Target, an SRPBCC family protein from a Bacteroidota bacterium (possibly a single domain of it): MRNLAEETILLPISIKKVYSLLSNLKNYKKLLKKHTKEWKFDGDVCSFIYDGSTFTQLKMYENKLNEKIVVGTFGNNSVDFDMELLFFDLGKEGTNFKMIIKADMNPIMASMASSAMEELQKHFIQGLKKELGLPSEEEKK

Starting binder, a 115-residue nanobody: EVQLVESGGGLVQAGESLRLSCAASGSIAGASKAGWYRQPPGKQREGVAAIRENGIKVYAESVKGRFAISKANAKNTVYLQMNSLRPEDTAVYYCKVNLGSGVYWGQGTQVTVSS

Predicted starting complex, target first:
């Protein structure tokens, strides 16, 4: 897999709260609400339409308490990717949160997809900050 | 370029077992993910099982405890053991392998489970 987008942010929120929010796929609808529609949940699989036309199905592949989450495409997706979410406890200062989007693509396709994956990551992080009650600047583009 | 060929499908009665094989024309040892997908009659293709490079296995809720995925790197083959088959397991089953060079699909094999 190739890294298409990567971001590290400091969240002044306890690691238990950040992890608890992200360990439940049902909460991802709230994070991506402005950019998705037609959400469905079937067990530990979710599906939605991203950016008006892109059908996406996701499943949680790894879930290590307060440490790591891996959510990736499952089923008949247009693009295969993983979202790797890493949590580091900073005590009273909060949580160091890292998000990596990885994809199985040849270099030419990866170059074409990087901008879209960076946008997805931006939308995800903006939604995360909003759900945690943090100041966030919504993308106006 | 890698070609995938599924085999082991067929007609069976409910409660019986089948083992699907997905033979790759090249190495799958470096695959980030390998999996089985199915398309039931009149429905969209859905995920059944996946195995990741680190050995983590995941299953659709409907097949947990009945199906088992495995990968034999030395044989360039992915397997799906399907036990306690039900009529709702009837579908065309597809193999998919994710490599650094790209994502590859097999042609599909029909599995039909009669009541």
């Amino acid at each position: 897999m190739r890294n298409l987008a990567e971001e590290t942010i400091l969240l002044p929120i306890s690691i238990k709260k950040v992890y608890s929010l992200l360990s439940n796929l049902k909460n991802y609808k709230k994070l991506l609400k402005k950019h998705t529609k037609e959400w469905k949940f079937d067990g530990d699989v979710c599906s939605f339409i991203y950016d008006g036309s892109t059908f996406t199905q996701l499943k949680m592949y790894e879930n290590k308490l307060n440490e790591k989450i891996v959510v990736g495409t499952f089923g008949n997706n247009s693009v295969d990717f993983d979202m790797e979410l890493l949590f580091f406890d900073l005590g009273k200062e909060g949580t160091n949160f890292k998000m990596i989007i990885k994809a199985d693509m040849n270099p030419i396709m990866a170059s074409m997809a990087s901008s879209a994956m960076e946008e997805l990551q931006k939308h995800f992080i903006q939604g995360l900050k909003k759900e945690l009650g943090l100041p966030s600047e919504e993308e106006k583009k | 370029e890698v070609q995938l060929v599924e085999s082991g499908g067929g007609l069976v009665q409910a409660g019986e077992s089948l083992r699907l094989s997905c033979a790759a024309s090249g190495s799958i040892a470096g695959a980030s993910k390998a999996g089985w997908y199915r398309q039931p009659p009149g429905k969209q293709r859905e995920g059944v099982a996946a195995i990741r490079e680190n050995g983590i296995k995941v299953y659709a809720e409907s097949v947990k405890g009945r199906f088992a995925i495995s990968k034999a790197n030395a044989k360039n083959t992915v397997y799906l053991q399907m036990n306690s088959l039900r009529p709702e397991d009837t579908a065309v089953y597809y193999c998919k392998v994710n490599l650094g060079s790209g994502v590859y699909w097999g042609q599909g094999t029909q599995v039909t489970v009669s009541s």

The site spans target strands bearing K59, Y61, E62 and D82, and loops bearing M1, F74 to N76, D80 and D104. The nanobody meets it with all three CDRs and part of its framework. Numbering runs sequentially along each chain and follows no antibody scheme. Every structure and binding outcome here is an in silico prediction, not a measurement. Each candidate makes one binder mutation in the incumbent, the best design so far, and is compared with it.

Carrying G100T, the binder is predicted to bind about as well as the starting design. In CDR3, G100 makes a backbone hydrogen bond to target R2, whereas threonine holds no steady contact. That bond seems dispensable, and the starting design remains the incumbent.

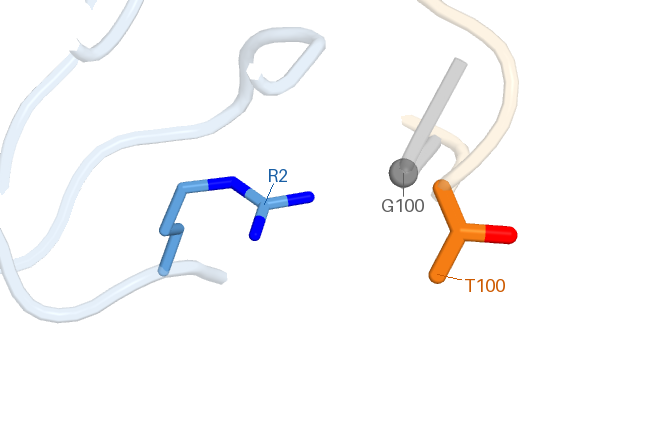
G100T beside target R2, with the old side chain in gray, the new in orange and target residues in blue. In every panel, a dashed line is a polar contact in that particular model; a bond that most other predictions lack is treated as absent in the text.

Variant S101V is predicted to enhance affinity. In CDR3, S101 only grazes target N106, but V101 forms a backbone-to-backbone hydrogen bond with it, and binder G100 forms another with target M105. Binder K33 gains packing against target Y61 and a salt bridge to D80, while binder N98 loses its hydrogen bond to D104. Valine favors an extended backbone, which may help CDR3 pair with the target loop. S101V becomes the incumbent.

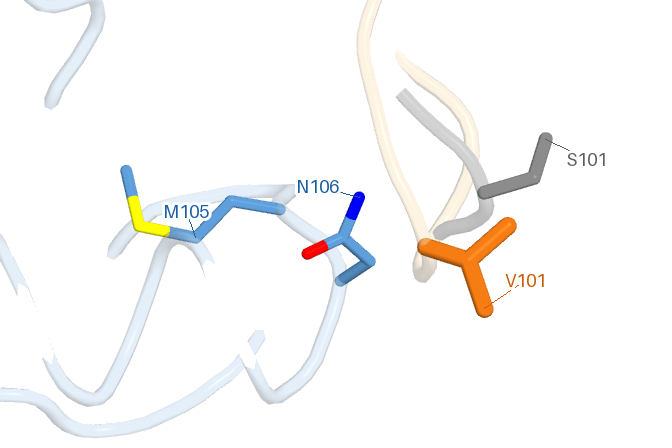
S101V with target M105 and N106.

Following G100T, now made alongside V101, the binder is expected to bind more weakly. The backbone bond from G100 to target M105 disappears, and threonine merely brushes M1 and D104 to N106. The binder framework also loses both the K64 salt bridge to target D44 and E61's like-charge approach to it. Threonine removes a backbone bond in both backgrounds, but this one appears to matter more.

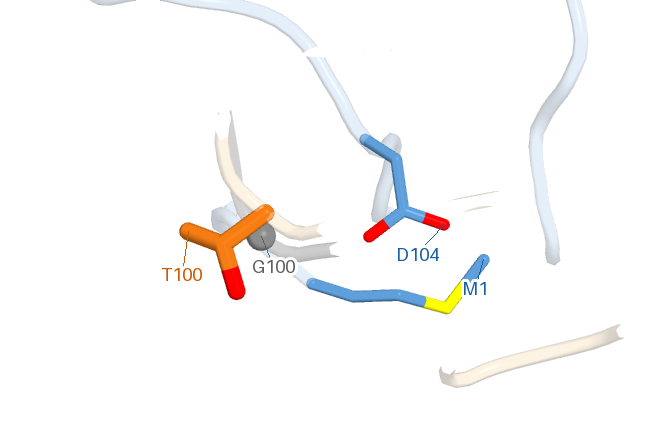
G100T with target M1 and D104.

By the model's reckoning, the Y59F variant is about as good a binder as the incumbent. This CDR2 residue hydrogen bonds to target K59 through its backbone, as phenylalanine does too. The hydroxyl seems to add little, and the incumbent stays.

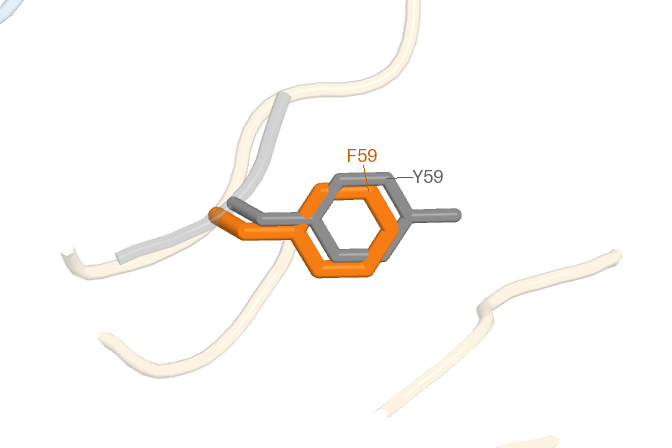
Y59F, with no target residue near enough to draw.

With G102S, the binder is expected to be weaker than the incumbent. In CDR3, G102 lightly touches target D104 and M105, while serine has no lasting contact. Binder N98 regains its bond to D104, but G100's backbone bond to M105 and K33's packing on Y61 are lost. Glycine may permit a loop shape that even a small side chain disturbs.

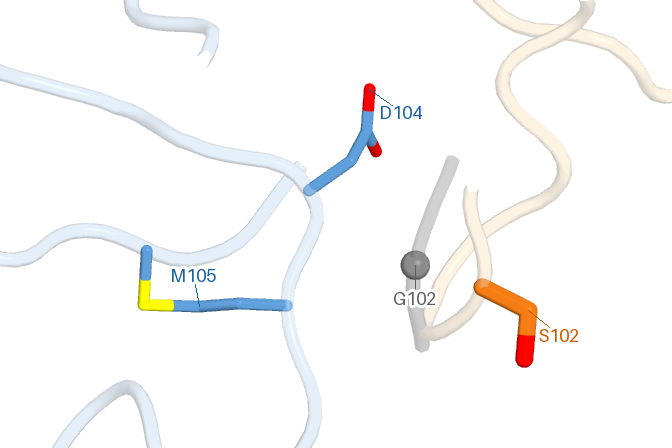
G102S with target D104 and M105.

Variant N54G is modelled as affinity-lowering. In CDR2, N54 hydrogen bonds to target E62, and glycine has no side chain to do so. Binder K33 also leaves target Y61, and the backbone bonds from binder Y59 to K59 and G100 to M105 go. The asparagine may help seat the wider interface.

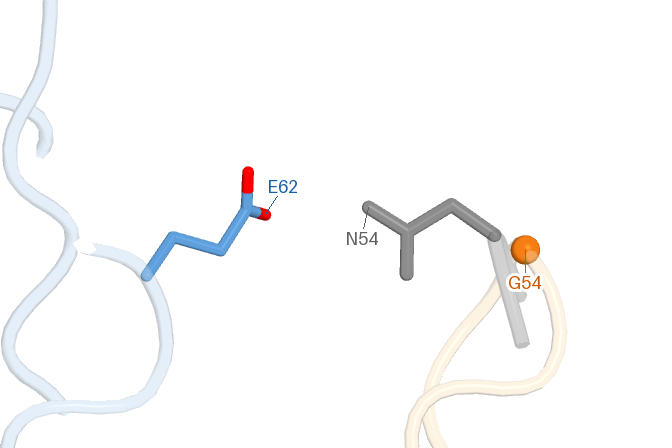
N54G with target E62.

After N98L, predicted binding is weaker. In CDR3, N98 hydrogen bonds to target D80 and rests against D104. Leucine only packs against D80, and binder K33 loses its salt bridge to that residue. A purely hydrocarbon side chain is plausibly a poor neighbor for these carboxylates.

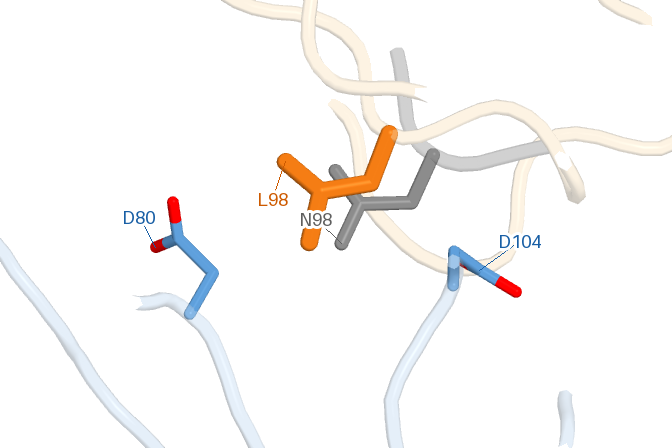
N98L with target D80 and D104.

The model rates N54D a weaker binder than the incumbent. Aspartate keeps asparagine's shape but trades the hydrogen bond to target E62 for a nearby like charge. A new salt bridge from binder K33 to target D82 does not make up the difference. Together with N54G, this suggests that E62 needs a hydrogen bond donor opposite it.

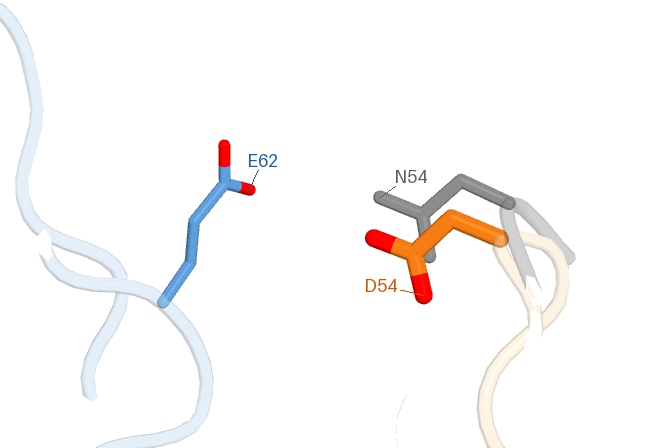
N54D with target E62.

Carrying L99S, the binder is predicted to bind less well than the incumbent. Leucine and serine at this CDR3 position both make only glancing contact with target D104, so the contacts do not explain the drop.

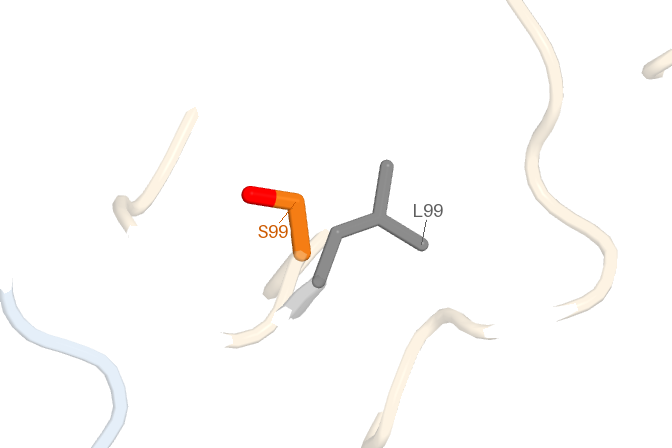
L99S, with no target residue within drawing range.

Variant R52Y is predicted to lower affinity. In CDR2, R52 both packs against target Y61 and forms a salt bridge with D82. Tyrosine keeps the packing but cannot pair charges, and binder K33 loses its own contact with Y61. Arginine likely suits this spot because it serves the aromatic ring and the acid at once.

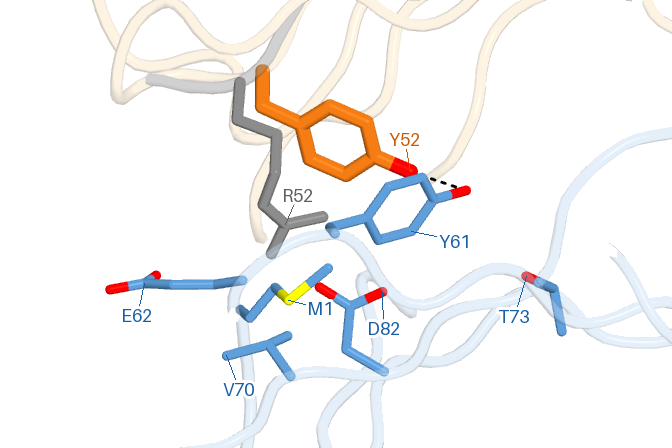
R52Y among target residues including Y61, E62 and D82.

Following L99W, the binder is expected to hold the target more weakly. Leucine's faint contact with target D104 gives way to no steady contact at all. Since a smaller and a larger residue both do worse, L99 may support the shape of CDR3, though the contacts do not establish this.

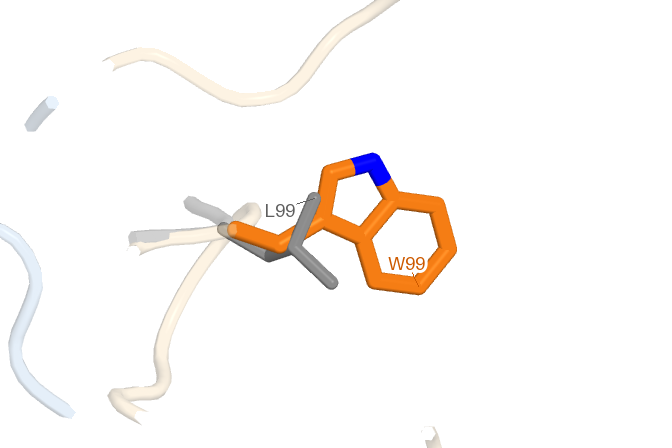
L99W, with no target residue close enough to show.

By the model's reckoning, G102R is a far weaker binder than the incumbent. Glycine sits lightly against target D104 and M105, but with arginine the complex cannot be placed reliably, so there are no new contacts to interpret. A nearby acid is evidently not enough to make a positive charge useful here.

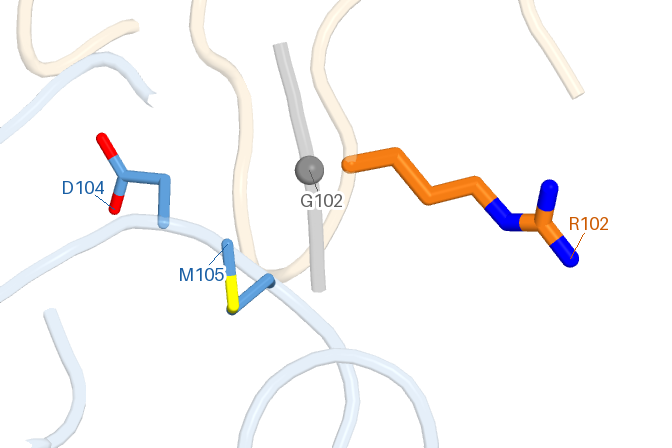
G102R with target D104 and M105.

With V58E, the binder is predicted to be much weaker. In CDR2, V58 packs against target K59, Y61 and F74. Glutamate keeps these neighbors and adds a salt bridge to K59, and binder R45 gains a backbone bond to target N76. However, binder K33 loses Y61 and D80, and N54 loses E62. Burying a carboxylate beside two aromatic rings likely costs more than the salt bridge returns.

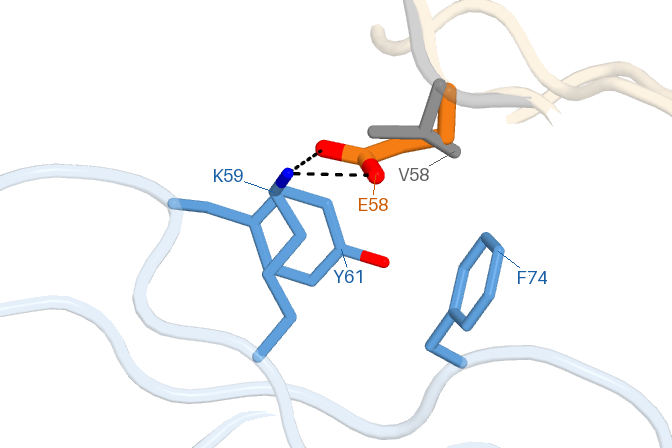
V58E with target K59, Y61 and F74, the old binder overlaid on the new pose.

Variant G102Y is computed to lower affinity. Glycine's light contact with target D104 and M105 is gone, and tyrosine finds no steady partner. Binder N98 regains its bond to D104 and V101 packs against N106, but G100's backbone bond to M105 is lost, as with serine. Three unlike replacements all do worse, suggesting that the loop needs glycine's small size or flexibility.

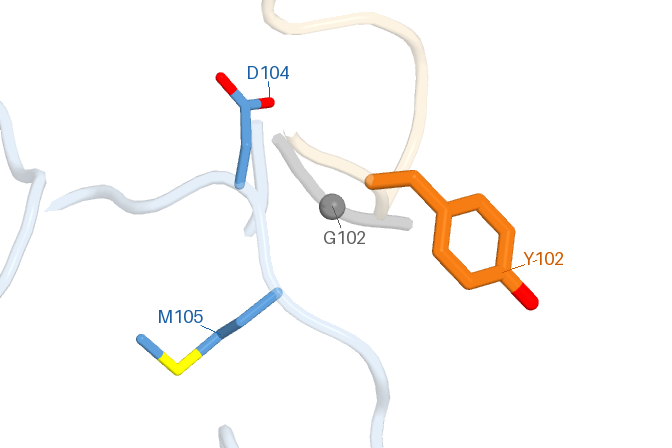
G102Y with target D104 and M105.

Following N98H, the binder is predicted to bind more strongly. Histidine gives up asparagine's hydrogen bond to target D80 and its contact with D104, and packs against D80 instead. Binder K33 switches its salt bridge from D80 to D82, binder G47 gains a backbone bond to target Q57, and binder A50 packs against F74, while the K64 bridge to target D44 is lost. Leucine also packs against D80 yet does worse, so the benefit may come from histidine's polar ring and the accompanying shift in contacts. N98H joins the incumbent.

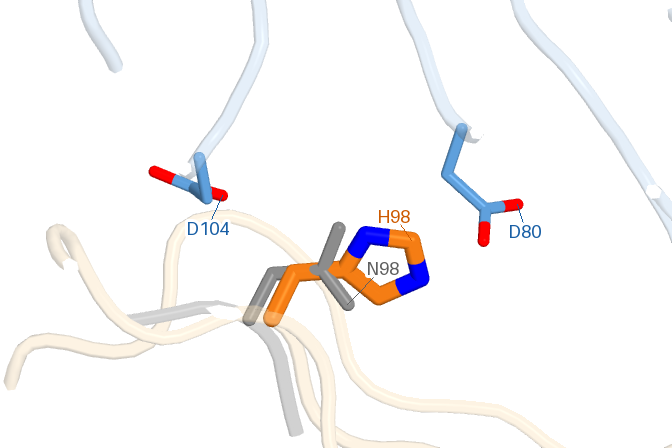
N98H with target D80 and D104.

The best design overall is S101V+N98H. It is predicted to bind far better than the start, with moderate confidence in the modelled interface.

Final binder: EVQLVESGGGLVQAGESLRLSCAASGSIAGASKAGWYRQPPGKQREGVAAIRENGIKVYAESVKGRFAISKANAKNTVYLQMNSLRPEDTAVYYCKVHLGVGVYWGQGTQVTVSS

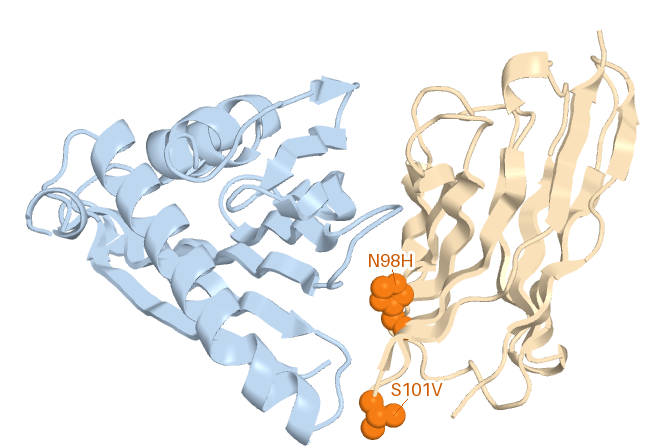
The final complex, with the target in pale blue, the binder in pale orange and the side chains changed from the start as orange spheres.

Against this target, the predictions favor positive or polar partners for the acidic residues: binder R52 and K33 at D82, K96 and H98 at D80, and the donor N54 at E62. They favor a small hydrophobic residue, binder V58, against target Y61 and F74. In CDR3 they favor backbone pairing with target M105 and N106, made by G100 and V101 and flanked by L99 and G102. Binder position 59 accepts either tyrosine or phenylalanine. They disfavor acids at binder positions 54 and 58, leucine at 98, loss of the charge at 52, and the tested replacements of L99, G102 and, once V101 is present, G100.